# Designing a nanobody against a microsporidian V-type ATPase F subunit

The target is the F subunit of a V-type ATPase from Microsporidia, or possibly one domain of it. The binder is a nanobody of 120 residues.

Target sequence: MKERTLVGLIADEGMVKGFQMTGLVFDKKNPNFHMVTPTTSDEQLEQLFEELVVRPDIAIVFVGDFVAERIKTSMGRWRALVPTVLAIPTKTGCH

Starting nanobody: DVQLVESGGGLVQPGGSLRLSCAASGDVFRILAMGWYRQAPGKQRELVATITRRGYAYYADSVKGRFTISRDNAKNTVYLQMNSLRPEDTAVYYCNAKATGSGRGIVDYWGQGTLVTVSS

Modelled complex:
Amino acid sequence: MKERTLVGLIADEGMVKGFQMTGLVFDKKNPNFHMVTPTTSDEQLEQLFEELVVRPDIAIVFVGDFVAERIKTSMGRWRALVPTVLAIPTKTGCH
Amino acid sequence: DVQLVESGGGLVQPGGSLRLSCAASGDVFRILAMGWYRQAPGKQRELVATITRRGYAYYADSVKGRFTISRDNAKNTVYLQMNSLRPEDTAVYYCNAKATGSGRGIVDYWGQGTLVTVSS
């Protein structure tokens, strides 16, 4: 792996489908885009986040705002420059 | 804390094989990924291979098809099978563990390094 070229995503259906329409690379064998719902447990959300941030092929991880709130401890602990972790607004979130 | 103990380095002919091992101990429940980096004299340390908690492996392009990383979760040990070795693979190989830290995101732990020499 020479460089970080992928985008990671944990968000609701609308956001995931929106990102897929941009033509960003999607890895079917080791998915970099994760569609989640309000019923997805905090533990599952945490595990998805942890898997993405340790990947050497990911440059940026986008986290839907409703997800970011539920895993805010893990996101608050993330201090590395790469991958960059950003919360983004979604229809599922309150804003 | 996490401790990493490496073994398996040595001198080998071009085209030969070596298997590196790295056993983790201590707070192993914090480990999210383990892997191997290498550093040749005068060069920057570079990623060779990494394997995540779920078992997904990632390789540097220079070693794809020749090296295989694997993990024994019960023993908290990772292995690097190195086949078809070349003089360019000569380096000190370091085991790495990426783990959750106390309020500081991901913490890197490193082993002592094991020398691999591929003599032409």

The site on the target includes the helical residues Glu50, Glu51, Val54 and Arg77, along with loop residues such as Met1, Asn30, Arg55, Pro56, Asp57 and Trp78. Numbering runs sequentially along each chain, without an antibody scheme.

All structures and outcomes here are model predictions, so experiments might show different effects. Each trial makes one mutation in the incumbent, the best design so far, and is judged against it.

## Arginine 54 to alanine

The nanobody's Arg54, in CDR2, lies against the target's Glu51. What happens when it is cut back to alanine?

The mutation is predicted to improve binding, and it is carried forward. Ala54 still touches Glu51 and adds a hydrogen bond through its backbone. The arginine formed no salt bridge there, so a small side chain may give up little while letting the backbone approach.

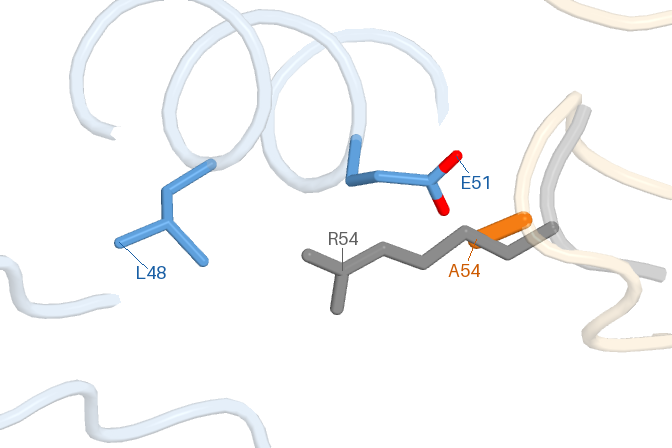
Arginine 54 to alanine beside the target's Leu48 and Glu51, with the old side chain gray, the new one orange and target residues blue. The close-ups each come from a single predicted structure, whose polar contacts are dashed; the text counts only contacts that most of the models share.

## Isoleucine 106 to valine

In CDR3, Ile106 rests against the target's Trp78. Does valine, one carbon shorter, make a difference?

Predicted affinity is essentially unchanged, so the incumbent stays. Val106 keeps the Trp78 contact, and the nanobody's Tyr58 gains a hydrogen bond to the target's Asn30. The extra carbon appears dispensable.

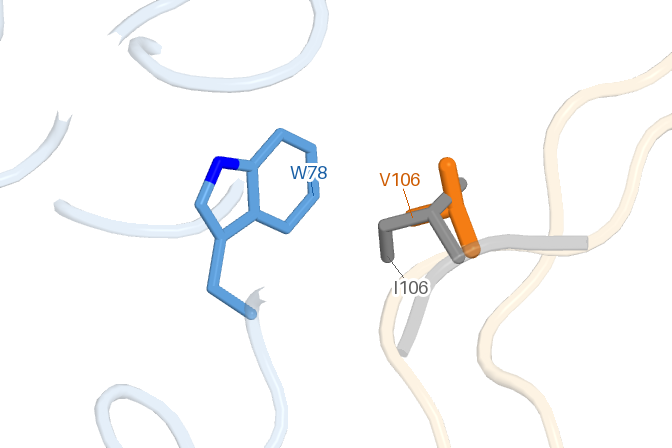
Isoleucine 106 to valine, with the target's Trp78.

## Alanine 33 to glycine

Ala33 in CDR1 touches the target's Val54. What follows if glycine removes its methyl group?

The variant is predicted to bind about as well and is not adopted. Gly33 makes no lasting target contact, and the nanobody's Thr50 loses touch with the target's Pro56. A new backbone hydrogen bond between the nanobody's Tyr59 and the target's Met1 may offset these losses.

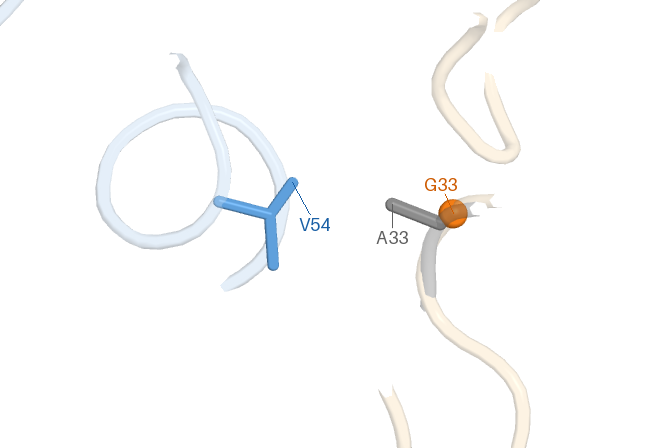
Alanine 33 to glycine, with the target's Val54.

## Glycine 105 to alanine

Gly105 in CDR3 forms a backbone-to-backbone hydrogen bond with the target's Arg77. How does alanine fare here?

Predicted binding holds level, and glycine stays. Ala105 makes the same bond, which needs no side chain, and the methyl group seems neither to help nor to obstruct.

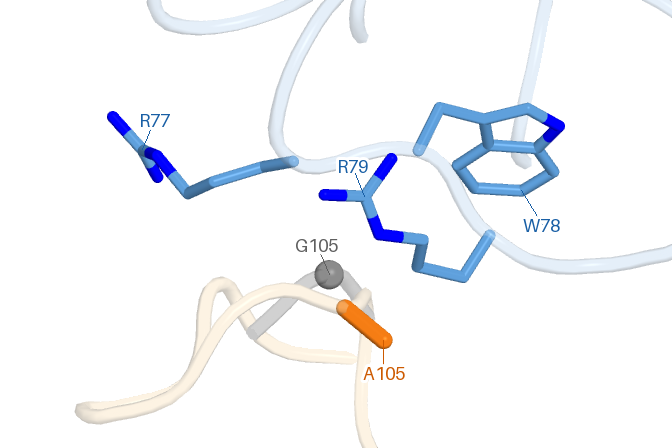
Glycine 105 to alanine, with the target's Arg77, Trp78 and Arg79.

## Lysine 98 to tryptophan

Lys98 in CDR3 only grazes the target's Val54. What does tryptophan do in its place?

It is predicted to impair binding severely and is discarded. The variant cannot be placed reliably on the target, so its contacts are unknown. The large, rigid ring may simply not fit.

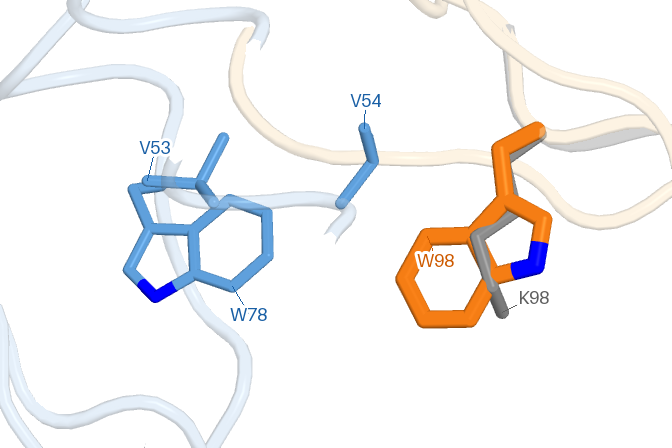
Lysine 98 to tryptophan, overlaid on the incumbent's pose, with the target's Val53, Val54 and Trp78.

## Lysine 98 to isoleucine

The same lysine, at the fringe of the target's Val54, now becomes isoleucine. How does this compare?

Predicted affinity hardly moves, and lysine is retained. Ile98 makes fuller contact with Val54, to no evident benefit. Since an uncharged residue is tolerated, tryptophan's difficulty was probably bulk rather than loss of the charge.

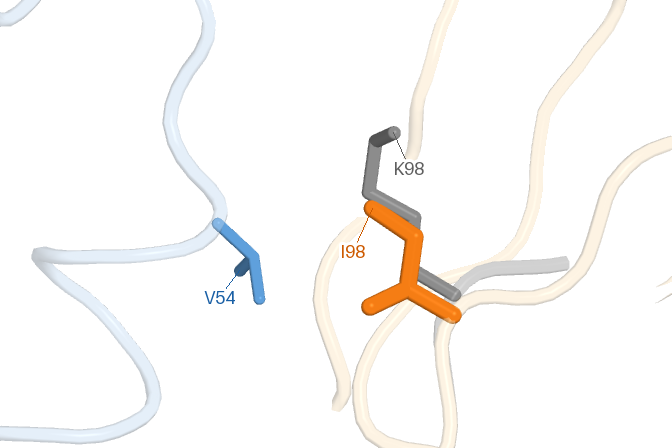
Lysine 98 to isoleucine, with the target's Val54.

## Isoleucine 106 to tryptophan

Ile106 meets the target only at Trp78. What comes of putting tryptophan here?

No real change in binding is predicted, and the incumbent stands. Trp106 reaches the target's Val53, Val54 and Pro83 as well as Trp78, while the nanobody's Tyr58 gains a hydrogen bond to Asn30. There is apparently room for a ring, but wider contact brings no advantage.

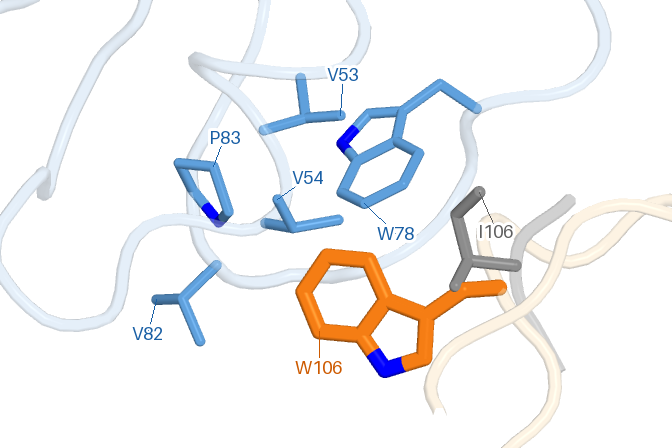
Isoleucine 106 to tryptophan, with the target's Val53, Val54, Trp78, Val82 and Pro83.

## Alanine 54 to asparagine

The nanobody's Ala54 touches the target's Glu51 and hydrogen-bonds to it through the backbone. What is the effect of asparagine?

Predicted affinity is lower, so alanine remains. Asn54 still touches Glu51, but both it and the neighboring Arg53 lose their backbone hydrogen bonds to that residue. Tyr58 gains a bond to the target's Asn30. As with arginine, a side chain larger than alanine may hold the backbone away.

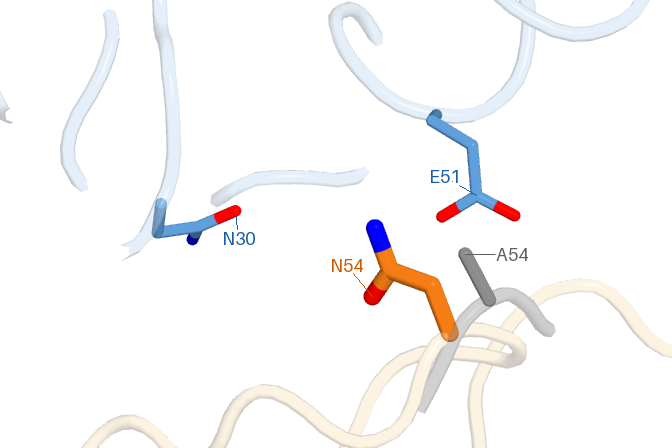
Alanine 54 to asparagine, with the target's Asn30 and Glu51.

## Glycine 101 to alanine

Gly101 in CDR3 just brushes the target's Arg77. Does changing it to alanine matter?

The two designs are predicted to bind alike, and glycine stays. Ala101 is equally marginal to Arg77, probably too distant for a methyl group to count.

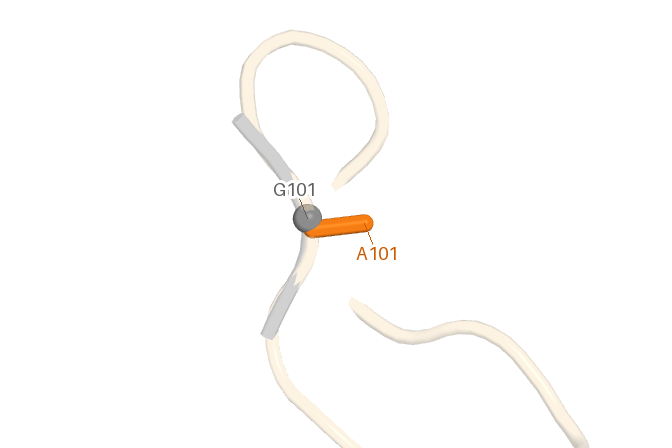
Glycine 101 to alanine, with no target residue close enough to draw.

## Tyrosine 56 to phenylalanine

Tyr56 in CDR2 lies against the target's Asn30 and Pro31. What happens when phenylalanine takes away its hydroxyl?

The mutation is predicted to be neutral for binding and is set aside. Phe56 keeps the Asn30 contact and drops Pro31, suggesting that neither the hydroxyl nor the proline contact contributes much.

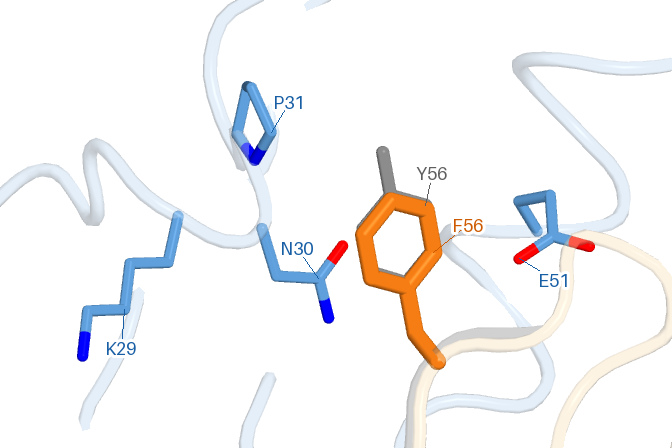
Tyrosine 56 to phenylalanine, with the target's Lys29, Asn30, Pro31 and Glu51.

## Leucine 32 to valine

Leu32 in CDR1 sits against the target's Glu50 and Val54. How does the shorter valine perform?

Predicted affinity stays about the same, and leucine is kept. Val32 touches only Glu50. However, the nanobody's Thr100 now meets Glu50 and its Ile106 meets Val54, which may compensate.

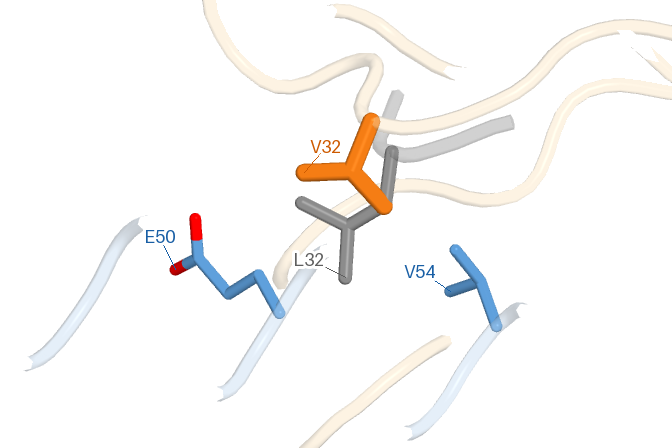
Leucine 32 to valine, with the target's Glu50 and Val54.

## Threonine 52 to arginine

Thr52 in CDR2 hydrogen-bonds to the target's Glu51 and touches both it and Val54. What does arginine bring?

The variant is predicted to bind worse and is dropped. Arg52 forms a salt bridge with Glu51, hydrogen-bonds to Asn30 and touches Val54, but it also presses against the target's positively charged Arg55.

Elsewhere, Ile106 gains contact with Val54, while Thr50 loses Pro56, Arg53 loses its backbone bond to Glu51, and Tyr58 loses its hydrogen bond to Arg55. Repulsion and disturbed neighbors probably outweigh the salt bridge.

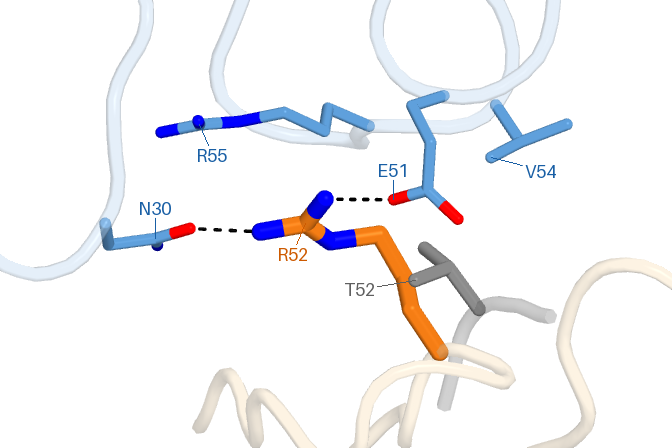
Threonine 52 to arginine, with the target's Asn30, Glu51, Val54 and Arg55.

## Arginine 104 to threonine

Arg104 in CDR3 lies near a like charge, the target's Arg79. What changes with uncharged threonine?

Predicted binding is much as before, so the incumbent continues. Thr104 touches Arg79 without the charge conflict. That repulsion may have been weak, as long, flexible side chains can turn toward water.

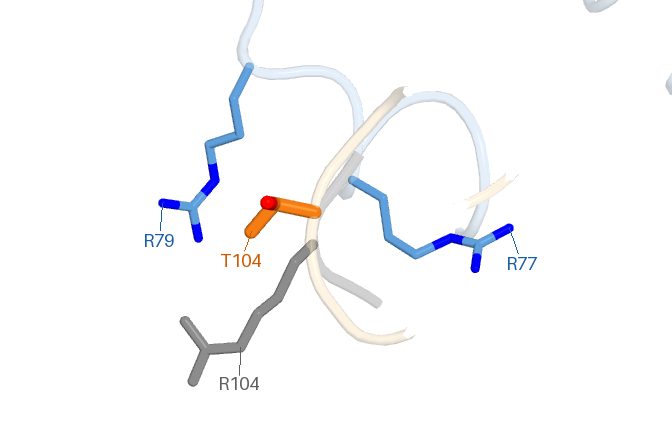
Arginine 104 to threonine, with the target's Arg77 and Arg79.

## Leucine 32 to tyrosine

The nanobody's Leu32 contacts Glu50 and Val54 on the target's helix. What if it becomes tyrosine?

Predicted affinity is far lower, and the mutation is rejected. No dependable bound arrangement emerges to explain this. One possibility is that a space accommodating leucine or valine is too tight for an aromatic ring.

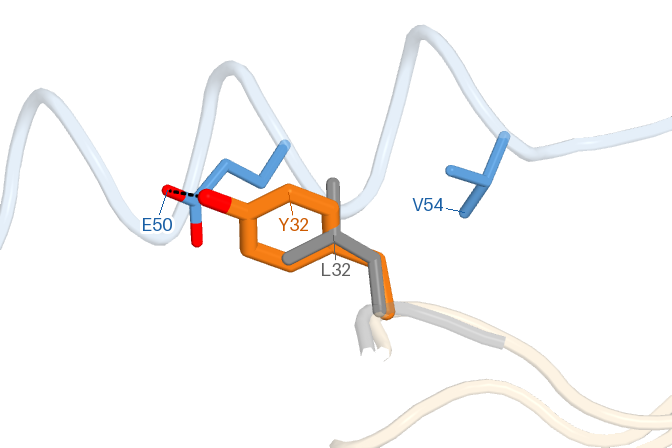
Leucine 32 to tyrosine, with the target's Glu50 and Val54.

## Tyrosine 56 to asparagine

The ring of the nanobody's Tyr56 leans on the target's Asn30 and Pro31. How does a small, polar asparagine compare?

This mutation is predicted to improve binding greatly and joins Ala54 in the incumbent. Asn56 gives up those contacts and hydrogen-bonds to the target's Glu51. The nanobody's Tyr59 gains a backbone bond with Met1, although Arg53 loses its backbone bond to Glu51.

An amide is a good hydrogen-bond donor for a carboxylate. The likely gain is this pairing, which neither tyrosine nor phenylalanine made.

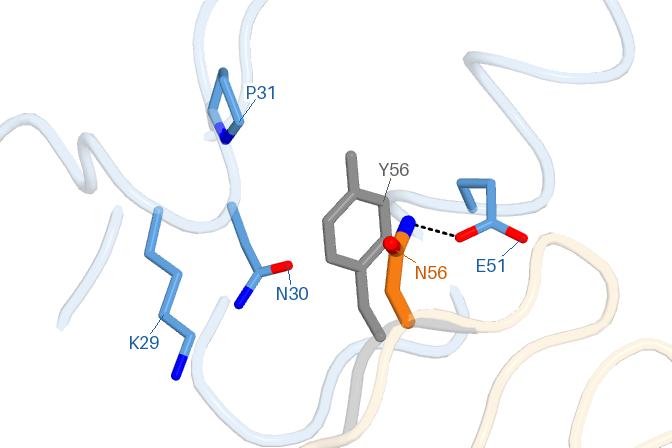
Tyrosine 56 to asparagine, with the target's Lys29, Asn30, Pro31 and Glu51.

## Isoleucine 106 to alanine

In the updated incumbent, Ile106 still rests against the target's Trp78. What results from trimming it to alanine?

Predicted affinity is higher, and Ala106 is carried forward. It keeps the Trp78 contact and adds nothing new, so the contacts do not explain the gain. The neutral valine and tryptophan variants were tested before Asn56 arrived, which prevents a clean comparison by size.

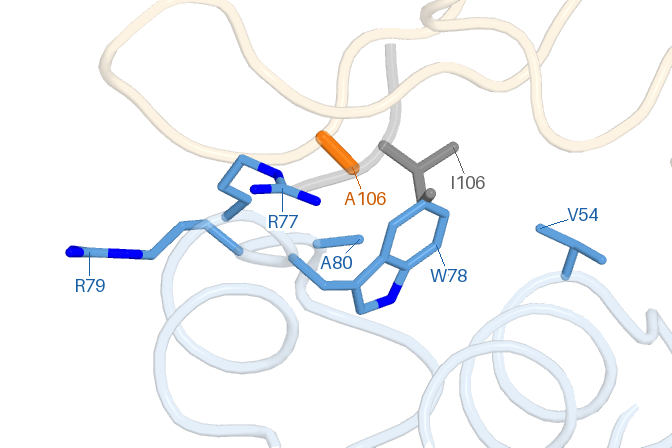
Isoleucine 106 to alanine, with the target's Val54, Arg77, Trp78, Arg79 and Ala80.

## Alanine 57 to isoleucine

Ala57 in CDR2 has no consistent contact with the target. Does isoleucine alter anything?

The variant is predicted to bind similarly, and alanine stays. Ile57 also makes no regular contact, so this side chain probably lies outside the interface.

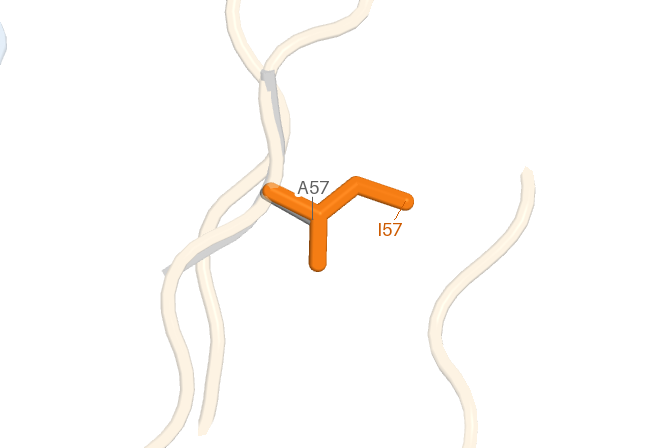
Alanine 57 to isoleucine, with no target residue near enough to show.

## Leucine 32 to valine, alongside Asn56 and Ala106

Leu32 still contacts the target's Glu50 and Val54. How does valine fare in this changed nanobody?

This time it is predicted to bind worse, and leucine remains. Val32 touches Glu50, Val54 and Trp78, so the contacts offer no simple explanation. Earlier, Ile106 moved against Val54 when leucine was shortened, and Ala106 may be too small to do so. A mutation's effect can depend on the rest of the design.

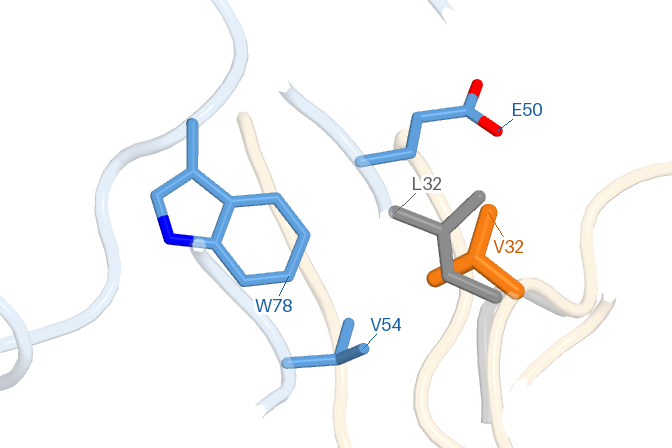
Leucine 32 to valine, with the target's Glu50, Val54 and Trp78.

## The resulting design

The best design combines arginine 54 to alanine, tyrosine 56 to asparagine and isoleucine 106 to alanine. It is predicted to bind far better than the starting nanobody, and its interface is modelled with confidence.

Final nanobody: DVQLVESGGGLVQPGGSLRLSCAASGDVFRILAMGWYRQAPGKQRELVATITRAGNAYYADSVKGRFTISRDNAKNTVYLQMNSLRPEDTAVYYCNAKATGSGRGAVDYWGQGTLVTVSS

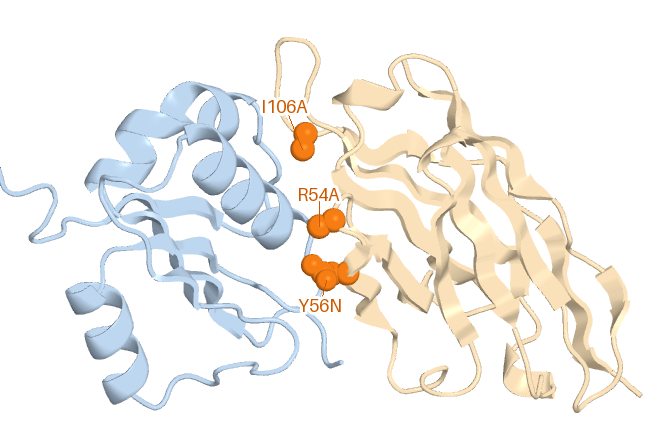
The whole final complex, with the target pale blue, the nanobody pale orange and the side chains that differ from the start as orange spheres.

## What this target wants from a binder

The predictions favor a compact CDR2 gathered around the target's Glu51. Small polar side chains, Thr52 and Asn56, hydrogen-bond to it, while the minimal Ala54 does so through its backbone. Next door, the nanobody's Arg53 forms a salt bridge with Glu50.

Modest nonpolar side chains suit the adjoining surface: leucine at nanobody position 32 against Glu50 and Val54, and alanine at 106 against Trp78. The nanobody's Tyr58 lies along the target's Arg55, Pro56 and Asp57, Leu47 and Thr50 touch Pro56, and Tyr59 and Asp61 hold Met1. These supporting residues, like Arg53, were never varied, so their importance is inferred from contacts alone.

The predictions disfavor large aromatic rings at nanobody positions 32 and 98, arginine at 52 beside the target's Arg55, and the larger side chains tried at 54. The substitutions at 33, 57, 101, 104 and 105 make little difference. Overall, they favor small, well-placed side chains over added bulk.